# Designing a minibinder against an elicitin

The target is an elicitin from the Peronosporaceae, possibly a single domain of the full protein. The site considered here is made of several helical segments and their adjoining loops.

Target sequence: MKTFAYAAAAAVACLATQTAAYDETTVCPSSETAKLLALAADPYLSSCQTASGYTFVPPSAYPTEAQVLLMCLTSDCYSLISDLLALDPSDCVIDFGTVKINVLELADSFLPNCTALGFSA

Starting minibinder, 83 residues with four helices: SSFLENLSDEEAEKRFNRFKDFMKKRGITAEELKKLAEENAEKQSDANKKAIEALIKLAEMLDGQPDKKEMKEAFAIIGKYLQ

A model of the two together, with the target as the first chain:
Amino acid sequence: MKTFAYAAAAAVACLATQTAAYDETTVCPSSETAKLLALAADPYLSSCQTASGYTFVPPSAYPTEAQVLLMCLTSDCYSLISDLLALDPSDCVIDFGTVKINVLELADSFLPNCTALGFSA
Amino acid sequence: SSFLENLSDEEAEKRFNRFKDFMKKRGITAEELKKLAEENAEKQSDANKKAIEALIKLAEMLDGQPDKKEMKEAFAIIGKYLQ
Repeated sequence: MKTFAYAAAAAVACLATQTAAYDETTVCPSSETAKLLALAADPYLSSCQTASGYTFVPPSAYPTEAQVLLMCLTSDCYSLISDLLALDPSDCVIDFGTVKINVLELADSFLPNCTALGFSA
Repeated sequence: SSFLENLSDEEAEKRFNRFKDFMKKRGITAEELKKLAEENAEKQSDANKKAIEALIKLAEMLDGQPDKKEMKEAFAIIGKYLQ
């Protein structure tokens, strides 16, 4: 057994906790869903959703790569994500029915994605 | 954002290479970016228009052979779009 394959087997026992920098299984308490209601009143929400085609409240999926690109080209999306992070979302998933979304992961991934695309520092 | 408006030659090249590498890894072509721009043009908000114009500029650079001057000019324009 290769060292890499063996480390992957050990990481699979921890993988639900390690490969997610974010928790992909623990369902959030209802207080986390309430934070999204605060975002519904955010002054940047409408313009960011229109520019990107992504719906934050309520979401039906994680943003597609195309939606992320459009968000990275939209100044109001940077402001919206900054406001979302300011709500201090927890590392857990909210179950929206057809999708489970870790809002912290979504918000935290935005700037690194824009940096990888060349648009953020 | 003013930092994109004032990039050096080296910084502009690094940022364009990141964009290019990102597109290559995902298999996203200039043609697909132009199609994305066309599909989103019908929404007609001011924010959407700016994002669409930036996307078209990026697709043009990806489809061409931009020099460092063109890269700097493009990022300066994109920086204005991000305001």

The target offers a hydrophobic patch of Leu69, Leu70 and Leu73, preceded by Glu65 and Ala66. The site also includes a C-terminal stretch around Leu117 and Phe119, and a segment around Thr50 and Ala51.

All structures and binding effects described here are computed predictions, and none has been measured. Each round mutates the binder and compares the result with the best design so far, called the reference.

## Helix 1 and the hydrophobic face

Round 1 combines p.Arg26Pro, p.Leu36Phe and p.Leu82Pro. Binder Arg26 forms a salt bridge with target Glu65, Leu36 rests on target Ala66 and Leu70, and Leu82 meets target Leu73, Thr74 and Tyr78. The variant comes out behind in the prediction and has no reliable bound pose. Proline lacks a backbone amide hydrogen, so it may disrupt binder helices 1 and 4.

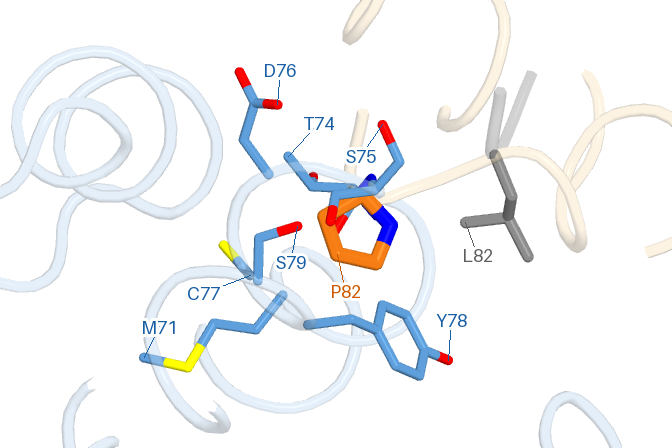
Binder p.Leu82Pro is overlaid on the reference pose near target Thr74 and Tyr78, with the old side chain gray, the new one orange and target residues blue. These views use one predicted model apiece and draw its polar contacts as dashes; the text goes by what most predictions agree on, which may be fewer bonds.

Round 2 makes p.Phe22Ile and p.Leu55Tyr. The phenylalanine lies against target Ala116 and Leu117, and the leucine against target Leu69 and Leu73. The predicted effect is strongly negative, and the binder's placement becomes uncertain. Isoleucine may lack the ring's reach, while tyrosine may crowd the target's leucines.

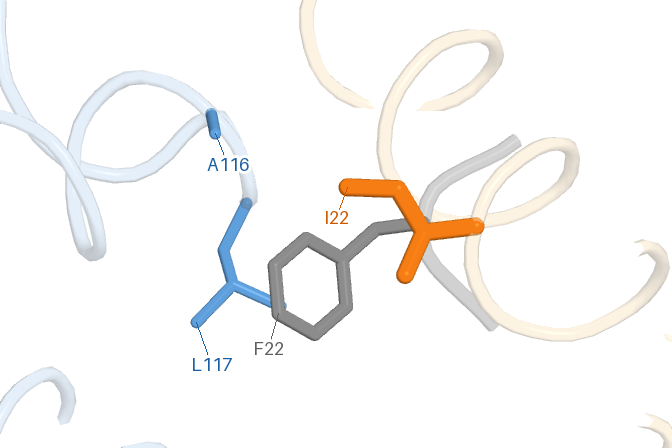
Binder p.Phe22Ile is overlaid on the reference pose beside target Ala116 and Leu117.

Round 3 brings p.Phe19Leu, p.Phe22Tyr and p.Tyr81Gln. Binder Phe19 contacts target Leu117 and Phe119, Phe22 contacts target Ala116 and Leu117, and Tyr81 grazes target Leu73. This variant comes out far ahead in the prediction and becomes the reference.

Leu19 retains target Phe119, Tyr22 retains target Leu117, and Gln81 brushes target Ser75. Elsewhere in the binder, Ile28 gains target Ala66 and Leu69, and Glu32 gains target Ala66, while Arg15 loses its hydrogen bond to target Ser120 and Leu58 leaves target Phe119. A smaller residue at position 19 may let the binder settle toward target Ala66, but no mutation can be credited alone.

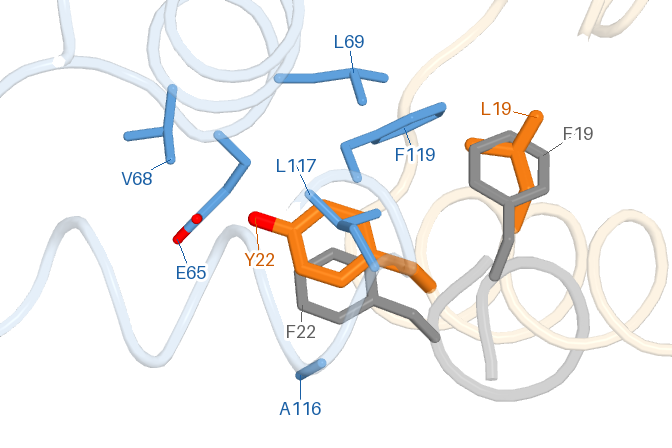
Binder p.Phe22Tyr and p.Phe19Leu appear with target Leu69, Leu117 and Phe119.

## The central helices and their polar neighbours

Round 4 tests p.Leu4Ser, p.Arg26Gln and p.Leu55Thr. Binder Leu4 skims target Gly118 and Phe119, Arg26 leans on target Glu65, and Leu55 covers target Leu69 and Leu73. The set is predicted to weaken binding greatly, and no dependable pose emerges. Short, polar threonine probably covers the leucine patch poorly.

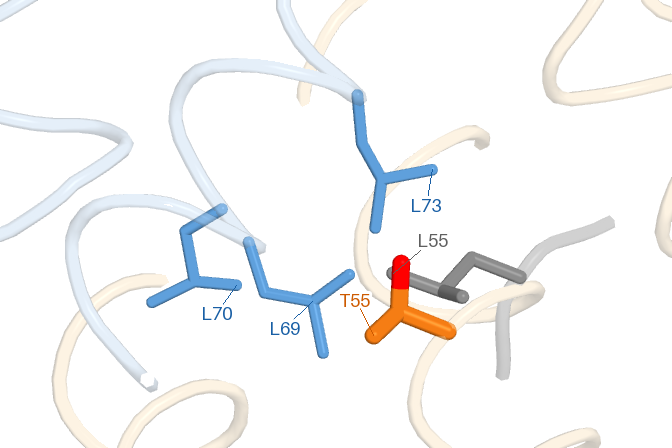
Binder p.Leu55Thr faces target Leu69, Leu70 and Leu73.

In round 5 the mutations are p.Arg26Ser, p.Asn40Tyr and p.Gln44Ser. The arginine touches target Glu65, while the asparagine and glutamine both hydrogen-bond to the backbone of target Thr50. The prediction puts the variant far behind, with its contacts unresolved. Serine may be too short, and tyrosine too bulky, to replace those amide hydrogen bonds.

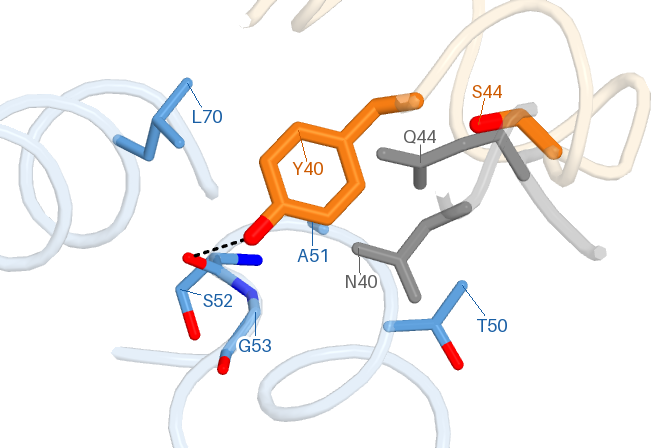
Binder p.Asn40Tyr and p.Gln44Ser are shown near target Thr50, Ala51 and Leu70.

Round 6 introduces p.Arg18Glu, p.Glu32Asn and p.Leu33Val. Binder Arg18 lies on target Leu117. In helix 2, Glu32 meets target Ala66, and Leu33 spans target Ala66, Leu69 and Leu70. The combination is predicted to be strongly deleterious and yields no trustworthy complex. Every replacement shortens a contacting side chain, which could loosen the packing, and one also reverses a charge.

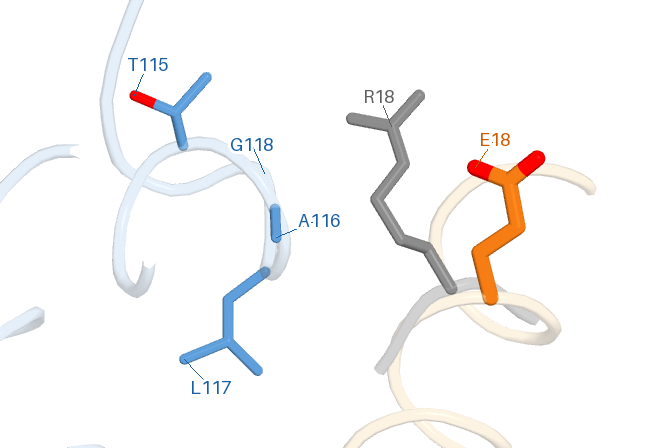
Binder p.Arg18Glu is laid onto the reference pose by target Leu117 and Gly118.

Round 7 joins p.Glu32Asn with p.Gln44Arg and p.Leu82Phe. The original residues contact target Ala66, Thr50 with Ala51, and Leu73, respectively. The predicted effect is large and negative. With no reliable pose the cause is uncertain, but arginine may not reproduce the glutamine's hydrogen bond, and a rigid ring may fit poorly at position 82.

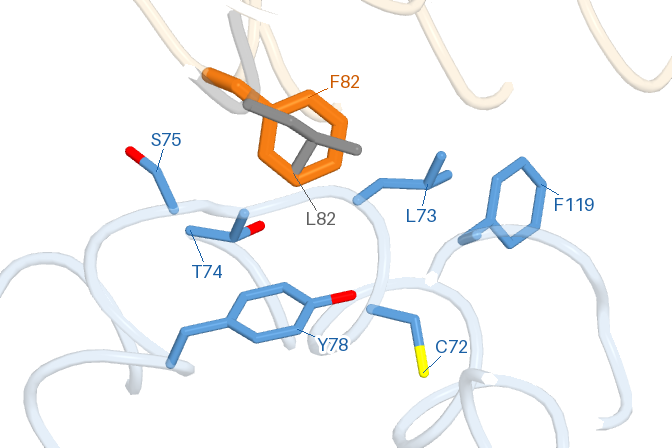
Binder p.Leu82Phe sits near target Leu73, Tyr78 and Phe119.

Round 8 pairs p.Leu4Tyr with p.Leu55Trp. The first leucine lightly touches target Gly118 and Phe119, and the second sits on target Leu69 and Leu73. Binding is predicted to weaken sharply, and the binder cannot be placed with confidence. Tryptophan is hydrophobic but much larger than leucine, so shape may matter at position 55 as well as polarity.

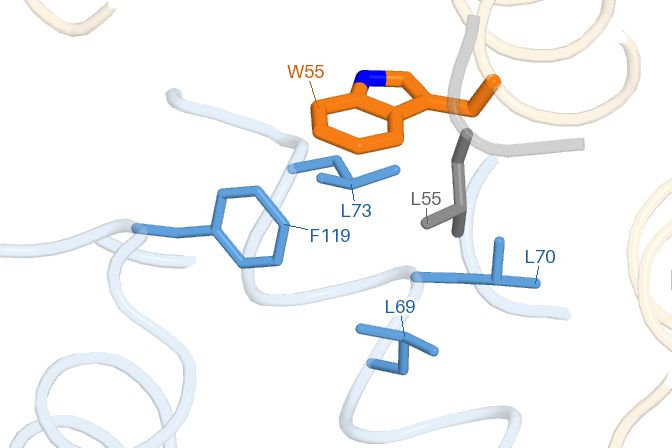
Binder p.Leu55Trp is superposed on the reference pose at target Leu69, Leu70 and Leu73.

## The target's C-terminal stretch and binder helix 3

Round 9 makes p.Arg15Gln and p.Leu62Ile. Binder Arg15 hydrogen-bonds to the backbone of target Gly118, whereas Leu62 has no persistent target contact. The pair is predicted to be beneficial, and both mutations enter the reference.

Gln15 bonds to the backbone of target Leu117. Binder Arg26 gains a hydrogen bond to target Asn113, and the backbone of binder Gln81 gains one to target Ser75, although Leu19 loses target Phe119. The shorter, neutral amide may suit this stretch of backbone, or Ile62 may adjust the binder's internal packing. The two effects cannot be separated.

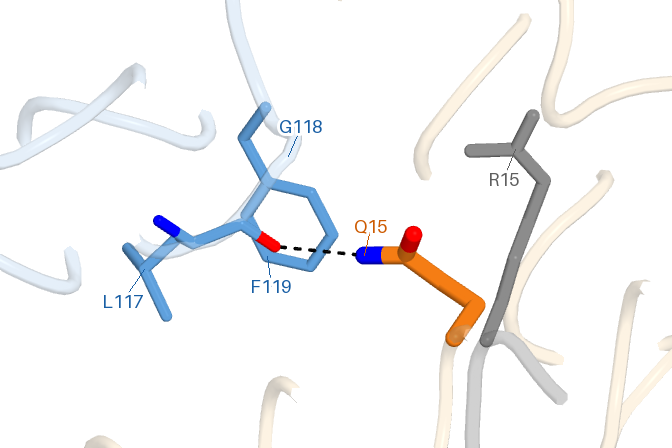
Binder p.Arg15Gln appears beside target Leu117, Gly118 and Phe119.

Round 10 tests p.Met23Ala and p.Leu55Arg. Both original residues touch target Leu69, and the leucine also reaches target Leu73. The variant comes out far behind in the prediction, without a credible pose. Alanine probably leaves a gap, while arginine would bring a charge onto a nonpolar surface, where shedding water is costly.

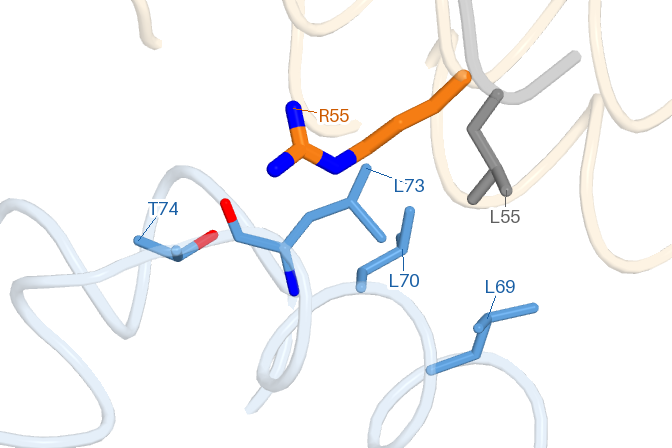
Binder p.Leu55Arg is overlaid on the reference pose against target Leu69, Leu70 and Leu73.

Round 11 changes helix 3 through p.Asn48Val and p.Glu53Asp. The asparagine grazes target Ser47 and Ala51, and the glutamate makes no lasting contact. The pair is predicted to be roughly neutral, so the reference stays. Val48 now nestles against target Ala51, but binder Gln44 loses its packing with target Thr50, and Gln81 its bond to target Ser75. Gains and losses may simply cancel.

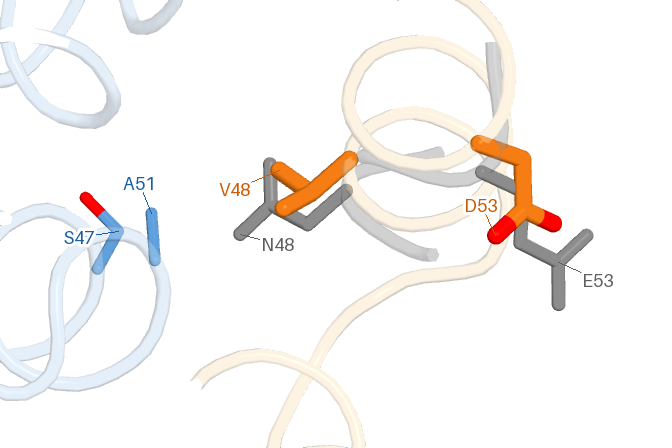
Binder p.Asn48Val and p.Glu53Asp are drawn with target Ser47 and Ala51.

## Helix 2 and its flanking loops

Round 12 combines p.Asn40Ala and p.Gln44Trp. Binder Asn40 now only brushes target Thr50 and Gly53, while Gln44 lies against target Thr50 and bonds to its backbone. A strongly negative effect is predicted, and the bound arrangement is unclear. Serine, arginine and tryptophan at position 44 have all appeared in losing variants, suggesting that glutamine's length and amide suit this spot.

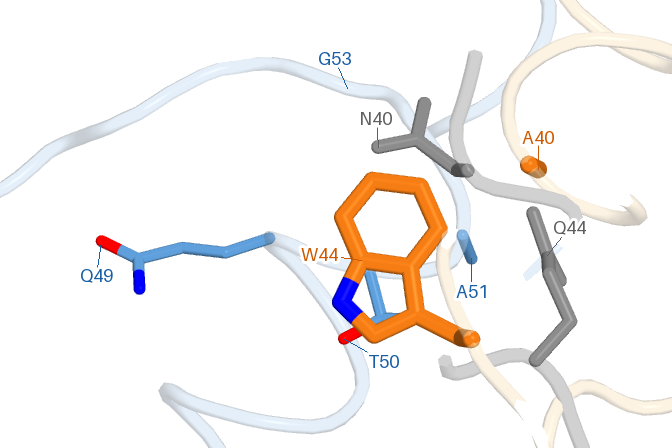
Binder p.Gln44Trp and p.Asn40Ala are laid onto the reference pose near target Thr50 and Gly53.

Round 13 brings p.Leu36Ile, p.Ala37Ser and p.Glu53Asp. Of the original residues, only Leu36 steadily touches the target, at Ala66, Gln67 and Leu70. The set is predicted to be highly deleterious and gives no firm pose. Since Asp53 was tolerated in round 11, suspicion falls on the other changes. Isoleucine branches closer to the backbone, and both it and serine favor helices less than the residues they replace.

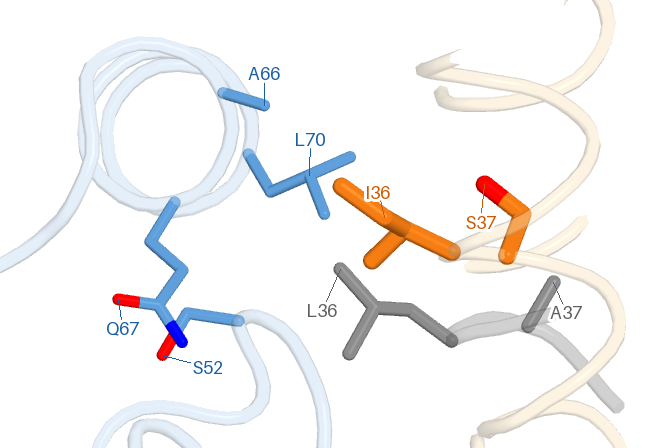
Binder p.Leu36Ile and p.Ala37Ser appear with target Ala66, Gln67 and Leu70.

Round 14 introduces p.Arg26Glu, p.Ile28Phe and p.Leu82Tyr. Binder Arg26 pairs with target Glu65 and bonds to target Asn113. Ile28 contacts target Glu65, Ala66 and Leu69, and Leu82 contacts target Leu73 and Phe119. The prediction leaves this variant far behind, with no dependable contacts to inspect. Glu26 would probably repel target Glu65, and the new rings may crowd spaces suited to aliphatic side chains.

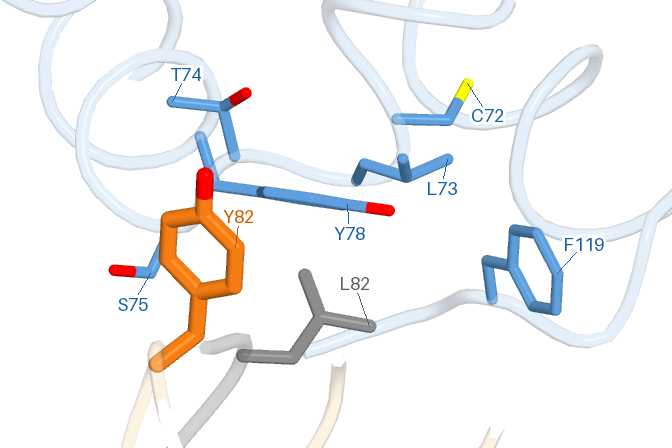
Binder p.Leu82Tyr is superposed on the reference pose beside target Leu73, Tyr78 and Phe119.

## Helix 4 and the N-terminal loop

Round 15 makes p.Phe3Tyr, p.Ile78Val and p.Gln81Val. Binder Phe3 rests on target Gly118 and Ile78 on target Leu73, while the backbone of Gln81 bonds to target Ser75. Together they are predicted to weaken binding greatly. Tyr3 has no stable contact, and Val81 only skims target Leu73 and Ser75, without the hydrogen bond. These losses may outweigh the packing of Val78, which keeps target Leu73 and adds target Phe119.

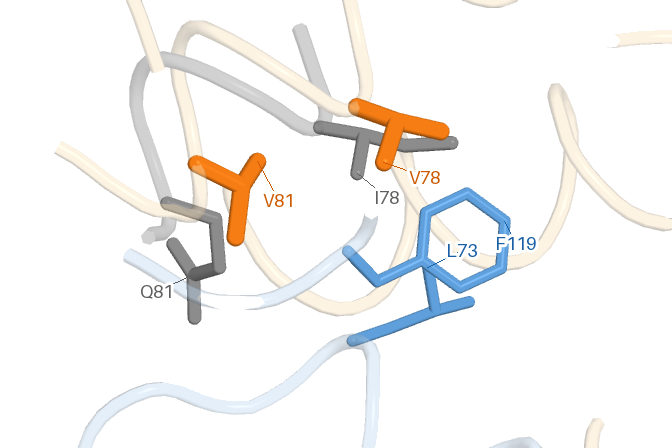
Binder p.Ile78Val and p.Gln81Val are shown with target Leu73 and Phe119.

Round 16 tests p.Gln15Met, p.Leu33Gly and p.Phe75Tyr. The glutamine bonds to the backbone of target Leu117, the leucine covers target Leu69 and Leu70, and the phenylalanine meets target Phe119. The predicted effect is strongly negative, and the pose is unresolved. Each change could contribute: methionine cannot donate the side-chain hydrogen bond, glycine removes packing and destabilizes helices, and tyrosine adds a hydroxyl to a nonpolar contact.

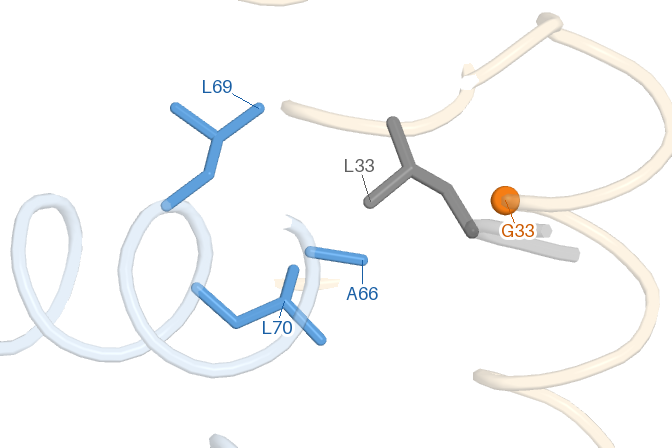
Binder p.Leu33Gly is overlaid on the reference pose near target Ala66, Leu69 and Leu70.

Round 17 combines p.Phe3Ile, p.Leu4Glu and p.Phe75Leu. Binder Phe3 touches target Gly118, while Leu4 and Phe75 both lie against target Phe119. The variant comes out far behind in the prediction and cannot be positioned reliably. Removing the rings and adding a charge probably erodes the hydrophobic cover over this target loop.

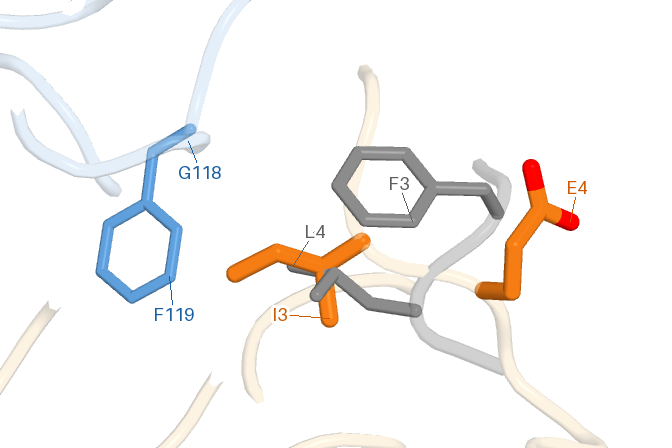
Binder p.Phe3Ile and p.Leu4Glu are laid onto the reference pose by target Gly118 and Phe119.

## The interface as a whole

The best design is the reference from round 9, carrying p.Arg15Gln, p.Phe19Leu, p.Phe22Tyr, p.Leu62Ile and p.Tyr81Gln. It comes out far ahead of the start in the prediction, and its interface is modelled with confidence.

Final sequence: SSFLENLSDEEAEKQFNRLKDYMKKRGITAEELKKLAEENAEKQSDANKKAIEALIKLAEMIDGQPDKKEMKEAFAIIGKQLQ

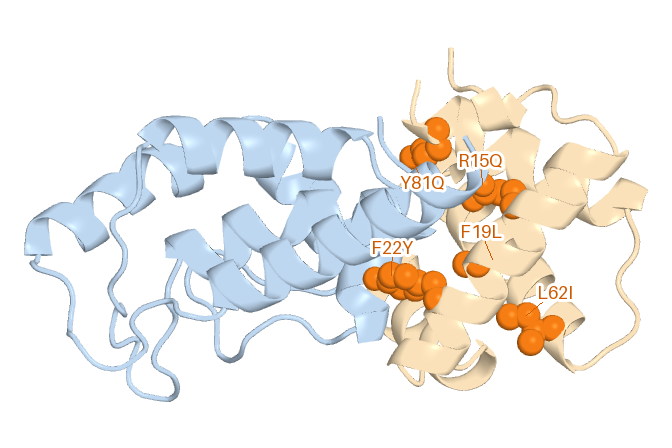
The final complex shows the target in pale blue and the binder in pale orange, with side chains that differ from the start as orange spheres.

Because every round changes several residues, the preferences of single positions remain inferences. The predictions favor aliphatic cover for the target's Leu69, Leu70 and Leu73 patch, supplied by binder Met23, Ile28, Leu33, Leu36, Ile52, Leu55, Ile78 and Leu82. Along target Ala116 to Phe119, they favor rings and long side chains, here binder Phe3, Leu4, Arg18, Tyr22 and Phe75.

Around that core, they favor polar groups with suitable reach: binder Arg26 for target Glu65 and Asn113, and binder Gln15 and Gln44 for the target backbone at Leu117 and Thr50. Binder Gln81 contributes through its backbone, at target Ser75. The predictions disfavor variants that put proline or glycine in the contacting helices, aromatic bulk at binder positions 55 and 82, or polar and charged groups in place of the leucines facing the target.